# Shaping a minibinder for an Fe/B12 periplasmic-binding protein

The surface covered by the binder combines a hydrophobic patch of strand residues, a loop displaying an arginine and a tyrosine, and exposed backbone where another loop runs into a helix. It belongs to an Fe/B12 periplasmic-binding domain-containing protein from unclassified Deltaproteobacteria. The binder has 80 residues and lies against it mainly with helices 3 and 4. Every structure and binding outcome here is computed, not measured.

Target sequence: MTNPSDTAGILKSILHIGEITNREKEAGKLVEKLQKRLNNIAEQIKHKSKPRVFFQIGLEPVITVGKGTLINETIERAGGVNVAGLDTARYPRYSAEGIMQASPEIVLFAPMIHDKEFTAVKKFWQEFKGIPAVKNNKIYPVNTDLISRASPRIVDAIEKMALIFHPDIKKSIP

Starting binder: SRRRAVRRTRIALQRLLDLVADDAPDDEVDRAIDRVQRADERLVRDYGDDPEARAVTNAFEMAVLSNPRLRRLFLEYLAR

Co-folded model of the target and the binder:
């Protein structure tokens, strides 16, 4: 079964650090704010249809993230459906046929530090003109700094994805 | 046991990260990737719902996302 939340584990670690540094009130306030932001997203998306999302980490071959990954959890919390979310492989390969069958409405990718990677990614996906993400030009970078550490920034990532998936929702207060 | 499996995976991951930080040759890093991936796969298979196991597998995921050399080598490993 899917672990219900690694985001929850991050919030618990903030509380633990607060305890060992004698900053329990500060940690508790931070966790309360983060939980409120998460609840706000969940409330706004609960009745919305969930777009099919493909998170690309490799191009040749096409590699994505599957069941049990932190990225899969962030996609779900943001109100999307990871097309590879039921795949038991954590990093499955997709053929061109598999991509067409999955028919993603949104493609996300995690660029390194080079702007040329965005151009190369967009150029690669143009070979898949039949999928909605390409037809509607819904190919977006996600800042790896938000998702590459067990930190409060994971909530920022969830919020940014939620705005991509559901452009009509209201941005949370900073 | 679960604790032993988590500890083995954490040790393998630390070894991999040390090799990357030390700019070890690609073939040495590749062998370390193989060790981590096999350990990660067993951990997910046998203890996928355990919080300690998930913390280690998430640490591997985060390292891959944040390190360009490691991501390239890992993707090459997966492509084989």
């Amino acid at each position: 079964m899917t672990n219900p939340s690694d985001t929850a584990g991050i919030l618990k670690s903030i509380l633990h650090i607060g305890e060992i540094t004698n900053r329990e009130k500060e940690a508790g306030k931070l966790v309360e704010k983060l939980q409120k932001r998460l609840n706000n997203i969940a409330e706004q998306i609960k009745h919305k249809s969930k777009p099919r999302v493909f998170f690309q980490i490799g191009l040749e071959p096409v590699i994505t993230v599957g069941k049990g990954t932190l990225i899969n959890e962030t996609i779900e919390r943001a109100g999307g459906v990871n097309v590879a979310g039921l795949d038991t492989a954590r990093y499955p390969r997709y053929s061109a046929e598999g991509i067409m069958q999955a028919s993603p409405e949104i493609v996300l990718f995690a660029p390194m530090i080079h702007d040329k990677e965005f151009t190369a990614v967009k150029k690669f996906w143009q070979e898949f003109k039949g999928i909605p993400a390409v037809k509607n030009n819904k190919i977006y970078p996600v800042n790896t700094d938000l998702i590459s550490r067990a930190s409060p920034r994971i909530v920022d990532a969830i919020e940014k994805m939620a705005l991509i998936f559901h452009p009509d929702i209201k941005k949370s207060i900073p | 046991s679960r604790r032993r499996a988590v500890r083995r995976t954490r040790i393998a991951l630390q070894r991999l990260l040390d090799l990357v930080a030390d700019d070890a040759p690609d073939d040495e890093v590749d062998r370390a990737i193989d060790r981590v991936q096999r350990a990660d796969e067993r951990l997910v298979r046998d203890y996928g719902d355990d919080p300690e196991a998930r913390a280690v597998t998430n640490a591997f995921e985060m390292a891959v996302l944040s390190n360009p050399r490691l991501r390239r080598l890992f993707l090459e490993y997966l492509a084989r």

Each mutant is compared with the parent, the best design up to that point. Residues are the binder's unless marked as the target's.

## 1. M62->S, R71->H, F74->L and L75->F

In helix 3, M62 lies against target L70, S148, R149 and A150. In helix 4, R71 hydrogen-bonds to the backbone of target A110 and leans on target M112, F74 meets target Y91, and L75 covers target I57, G58 and I63.

The prediction, in brief, is much worse, so the parent stays. The mutant has no reliable placement on the target. Disturbing so much of the interface at once probably removes too much support, and no single mutation can be blamed.

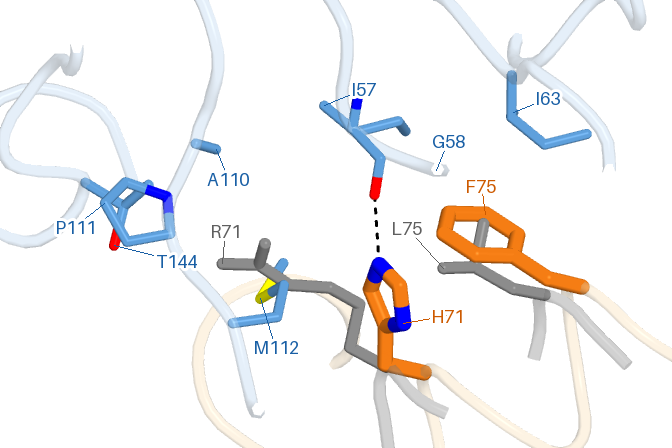
R71->H and L75->F near target I57, I63, A110 and M112, with old side chains gray, new ones orange and target residues blue. Only one of the repeated predictions is pictured each time, with dashes for its possible hydrogen bonds; the text follows the consensus of the predictions, so the two can differ.

## 2. D49->F and F74->V

The loop residue D49 only grazes target M1, while F74 rests on target Y91.

Predicted affinity class: severely compromised, and the parent is kept. The binding position is again uncertain. Valine is short and cannot stack like a ring, making position 74 the likelier cause, though the loop mutation may contribute.

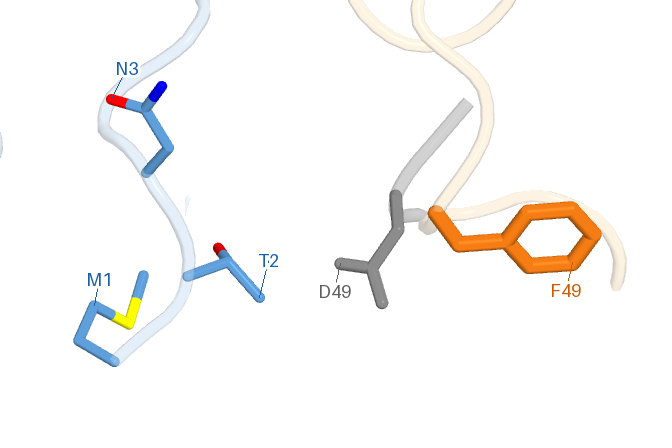
D49->F beside target M1, T2 and N3.

## 3. T57->M and M62->V

T57, in helix 3, makes a backbone hydrogen bond with target R90. M62 spans target L70 and S148 through A150.

One would expect this mutant to bind more tightly, and it becomes the parent. M57 keeps the hydrogen bond and adds packing against target R90, while V62 retains target S148 and R149. R54 now reaches target G68. Methionine plausibly suits the nonpolar stem of the arginine, but the two mutations share the credit.

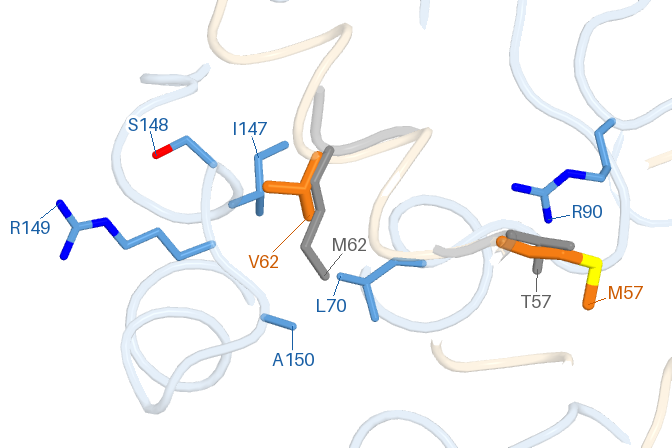
M62->V and T57->M with target L70, R90, S148 and R149.

## 4. M57->F, N67->D, L75->Y and A79->E

M57 engages target R90, and the loop residue N67 brushes target M112. L75 covers the target's strand patch, and A79 sits against target P61 with a backbone hydrogen bond to target R93.

In a word, the forecast is worse, and the parent stands. The binder shifts: Y75 leaves the patch for target M112, E79 makes only glancing contacts, and D67 makes no lasting ones. F57 touches target R90 and Y91 but lacks the hydrogen bond. The larger helix 4 side chains may not fit in the original position.

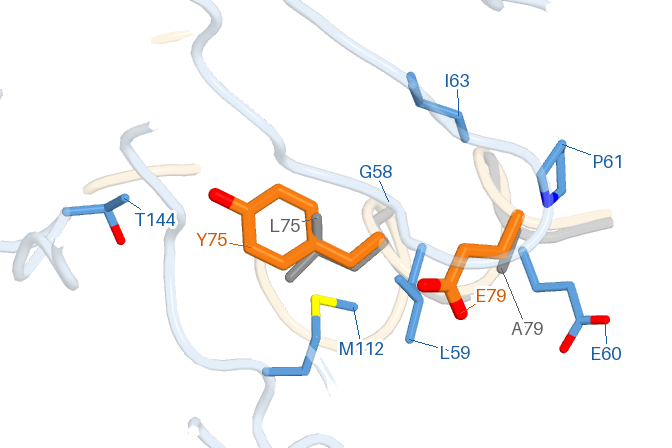
L75->Y and A79->E near target G58, P61, I63 and M112, with the parent superimposed on the mutant's pose.

## 5. M57->Q and E61->S

M57 lies along target R90. E61, in helix 3, nestles against target T69 and L70 and hydrogen-bonds to the backbone of target L70 and I71.

Modelled affinity is heavily compromised, so neither mutation is kept. Q57 still touches target R90, without the hydrogen bond. S61 bonds to target Y91 instead of the backbone. Backbone NH groups at the start of a helix welcome a carboxylate, and serine probably lacks both the charge and the reach.

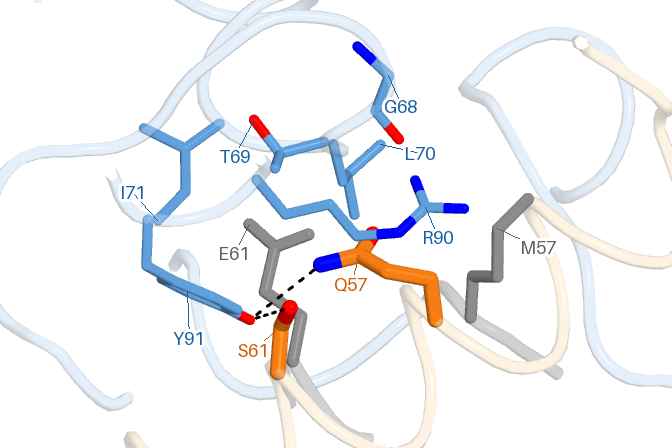
E61->S and M57->Q with target T69, L70, I71, R90 and Y91.

## 6. N58->D and L75->V

N58, in helix 3, hydrogen-bonds to target D6. L75 contacts target I57, G58 and I63.

Tighter binding is expected, and this mutant takes over as parent. D58 forms a salt bridge with target R149, and V75 covers the same patch with less bulk. F60 gains target Y91 and L65 gains target F55, although R54 loses its bridge to target D6. The new charge pair, closer seating of helix 4, or both could explain the gain.

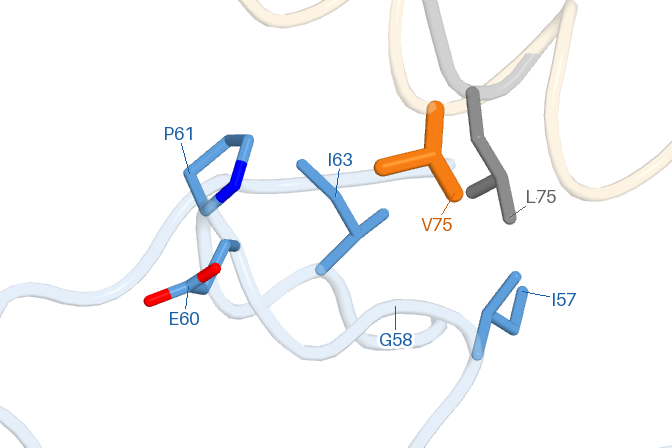
L75->V facing target I57, G58 and I63.

## 7. V44->G, A55->V, S66->T and R80->Q

V44, in helix 2, skims target R90, and S66, in helix 3, skims target T144. Neither A55 in helix 3 nor the terminal R80 has a persistent partner.

Summed up in a word, the prediction is better, and these mutations are all carried forward. G44 remains marginal, V55 brushes target S13, T66 brushes target M112 and T144, and Q80 stays free. Such light contacts explain little. The benefit may be indirect, since D40, E61 and P68 gain packing against target R90, Y91 and M112, respectively.

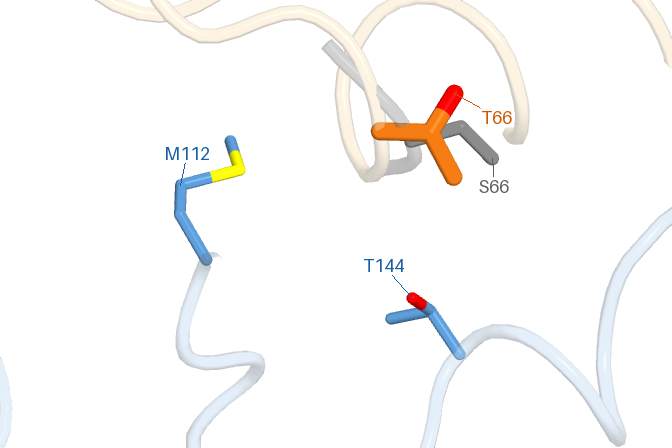
S66->T beside target M112 and T144.

## 8. E61->M and F74->M

E61 bonds to the backbone of target L70 and I71, and both E61 and F74 touch target Y91.

The computed affinity class is sharply compromised, leaving the parent in place. M61 fits among target V65, T69, I71 and Y91 but makes no hydrogen bonds. M74 still reaches the tyrosine, while L65 loses target F55. Hydrophobic contact seems a poor substitute for the carboxylate, and losing the ring at 74 may add to the cost.

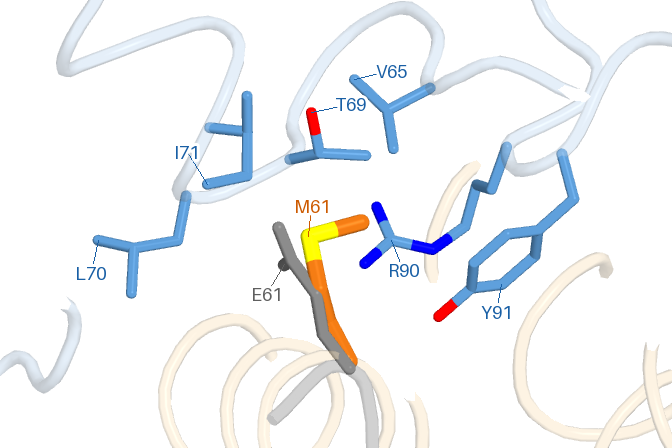
E61->M among target V65, T69, L70, I71 and Y91.

## 9. D49->I, E61->D, T66->A and F74->W

D49 rests on target M1, and T66 lightly meets target M112 and T144. E61 holds the backbone of target L70 and I71, and F74 adjoins target Y91.

One would expect far weaker binding, so the parent remains. I49 and A66 lose touch with the target, while W74 keeps the tyrosine. D61 bonds to target L70, R90 and Y91 but misses target I71, suggesting that length matters as well as charge. D40 also loses its salt bridge to target R90, and R71 its bond to target A110, so the damage may have several sources.

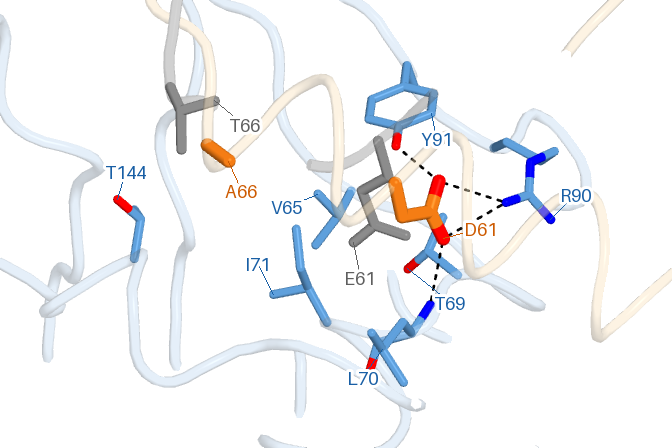
E61->D and T66->A with target L70, I71, R90, Y91 and T144.

## 10. G44->I and V75->L

G44 is at the fringe of target R90, and V75 sits on target G58 and I63.

The one-word prediction is worse, and the parent is retained. I44 presses against target R90, and L75 adds target I57. However, D40 and M57 lose their packing against that arginine, and R54 loses a salt bridge to target E73. Extra bulk at either site may displace more useful contacts than it creates.

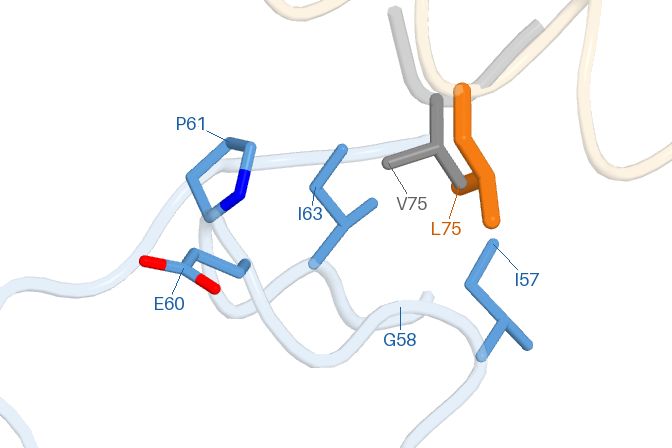
V75->L over target I57, G58 and I63.

## 11. E61->T and A79->Y

E61 grips the backbone of target L70 and I71. A79 lies against target P61 and bonds through its own backbone to target R93.

Predicted affinity class: badly compromised, with no change of parent. No dependable binding position emerges. Threonine lacks glutamate's reach and charge, and tyrosine may crowd the target proline. Either could be enough.

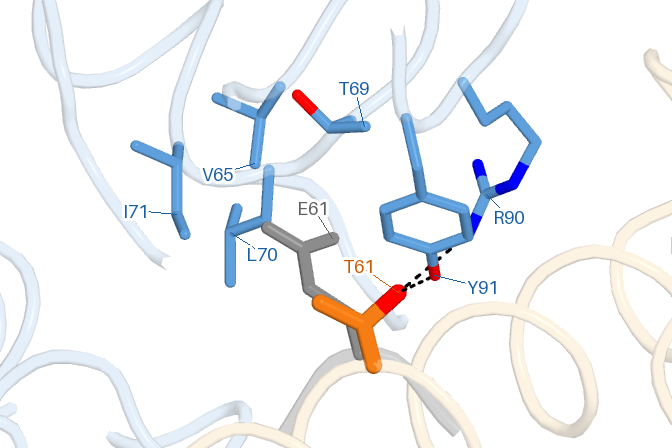
E61->T near target T69, L70, I71 and Y91.

## 12. R15->H, V20->L, E52->A and V62->S

R15 and V20 in helix 1 and E52 in helix 3 have no regular target partners. V62 now only brushes target L70, I147 and S148.

This mutant is expected to bind about as tightly as the parent, which stays. H15 and L20 remain off the interface, A52 meets target H16, and S62 hydrogen-bonds to the backbone of target I147. Serine's acceptability here suggests that the other mutations drove the loss in mutant 1, although the parent differed.

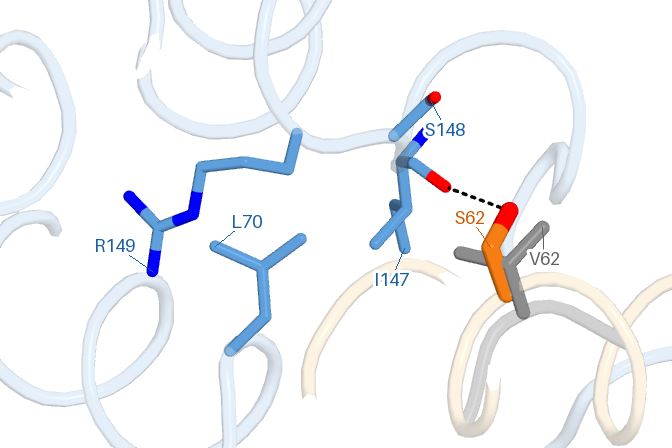
V62->S beside target L70, I147, S148 and R149.

## 13. Q37->N, E41->K, E52->D and V62->I

In helix 2, Q37 grazes target Y91 and E41 hydrogen-bonds to the backbone of target R90. E52 is unengaged, and V62 is peripheral.

In a word, the prediction is neutral, so the parent continues. N37 still grazes the tyrosine, K41 lets go of the target, D52 bonds to target H16, and I62 leans on target I147. These edge positions appear tolerant, though gains and losses could be cancelling.

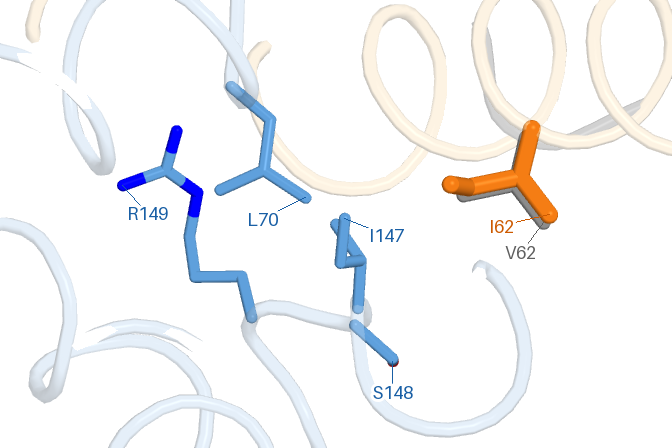
V62->I beside target L70, I147, S148 and R149.

## 14. L65->N and A79->Y

L65, in helix 3, contacts target F55 and I71. A79 adjoins target P61 and R93.

Computed affinity is greatly compromised, and both mutations are dropped. The mutant cannot be placed with any certainty. Asparagine would bury a polar amide against hydrophobic side chains, but Y79 also appeared in mutant 11, so their effects cannot be separated.

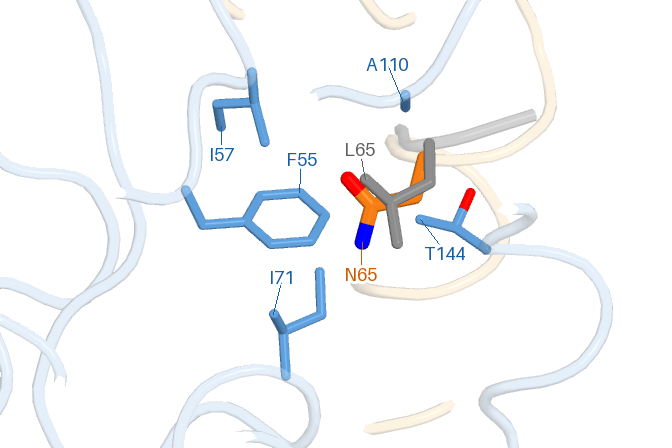
L65->N facing target F55, I57 and I71.

## 15. V55->A and V75->F

V55 makes faint contact with target S13, while V75 rests on target G58 and I63.

One would expect much weaker binding, and the parent holds. The mutant finds no convincing binding position. Alanine at 55 was compatible with earlier parents, which points toward F75. As with the aromatic replacements in mutants 1 and 4, the ring is probably too large for this patch.

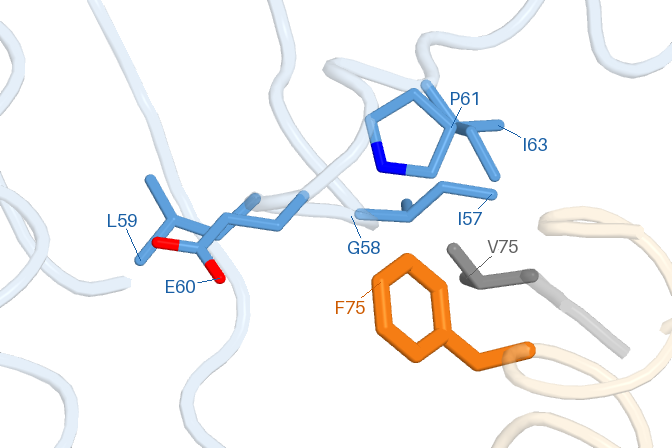
V75->F against target I57, G58, P61 and I63.

## 16. E41->S and L78->P

E41 bonds to the backbone of target R90, and L78, in helix 4, covers target I63.

The short version of the prediction is far worse, so the parent is unchanged. Where the mutant would sit is unclear. Losing E41 was tolerated in mutant 13, so proline is the stronger suspect: it removes the leucine side chain and tends to break helices.

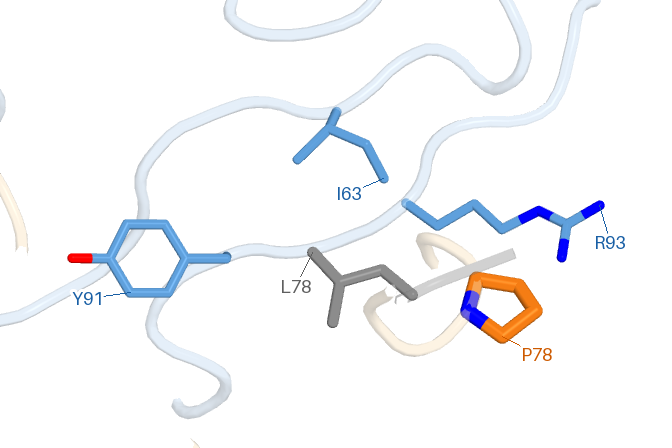
L78->P near target I63, Y91 and R93, with the mutant superimposed on the parent's pose.

## 17. Q37->H and A79->G

Q37 just reaches target Y91. A79 touches target P61 and makes a backbone hydrogen bond to target R93.

Predicted affinity class: improved, making this the new parent. H37 has no lasting target contact, and G79 keeps the hydrogen bond while giving up the proline contact. The contacts do not explain the gain. Glycine may let the helix end settle more comfortably, but position 37 could also contribute.

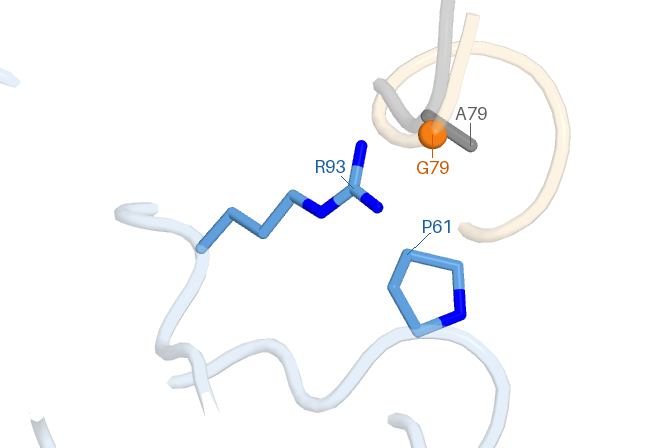
A79->G beside target P61 and R93.

## 18. F60->P and F74->W

F60 in helix 3 and F74 in helix 4 both lie against target Y91.

This mutant is expected to bind far more weakly, and the parent is kept. P60 leaves the tyrosine and W74 only skims it. D40 and E41 also lose contacts with target R90. Proline may distort helix 3, and tryptophan may fit poorly, together loosening the hold on this target loop.

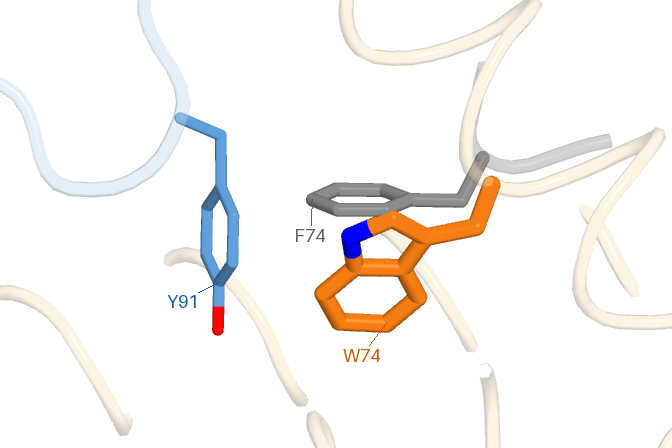
F74->W beside target Y91.

## The resulting design

The best design is mutant 17, which accumulates the mutations of mutants 3, 6, 7 and 17. It is predicted to bind far better than the starting binder, and its interface is modelled with confidence.

Final binder: SRRRAVRRTRIALQRLLDLVADDAPDDEVDRAIDRVHRADERLGRDYGDDPEARVVMDAFEVAVLTNPRLRRLFVEYLGQ

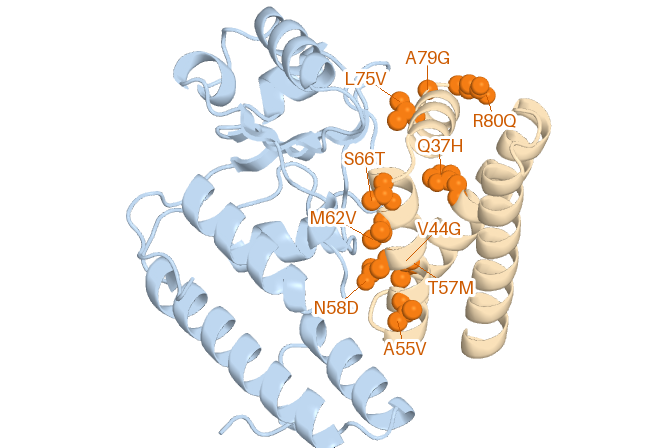
The whole final complex, with the target pale blue, the binder pale orange and side chains that differ from the start as orange spheres.

## What this target wants

The predictions favor glutamate at binder position 61, long enough to bond to the backbone of both target L70 and I71, and phenylalanine at 74 against target Y91. Every mutant replacing either is predicted to bind far worse, although each carried other mutations too.

The target's hydrophobic patch favors aliphatic side chains of modest size: L65 on target F55 and I71, V75 on target I57, G58 and I63, and L78 on target I63. A small residue at 79 suits the helix end, where the backbone bonds to target R93.

Around this core, the favored design surrounds target R90 with D40, E41 and M57, and sets F60 against target Y91. It pairs D58 with target R149, R54 with target E73, and R71 with target E117 and the backbone of target A110. Positions 52 and 62 appear more forgiving.

The predictions argue against aromatic rings at 75, large residues at 79, a polar residue at 65 and proline within the contacting helices.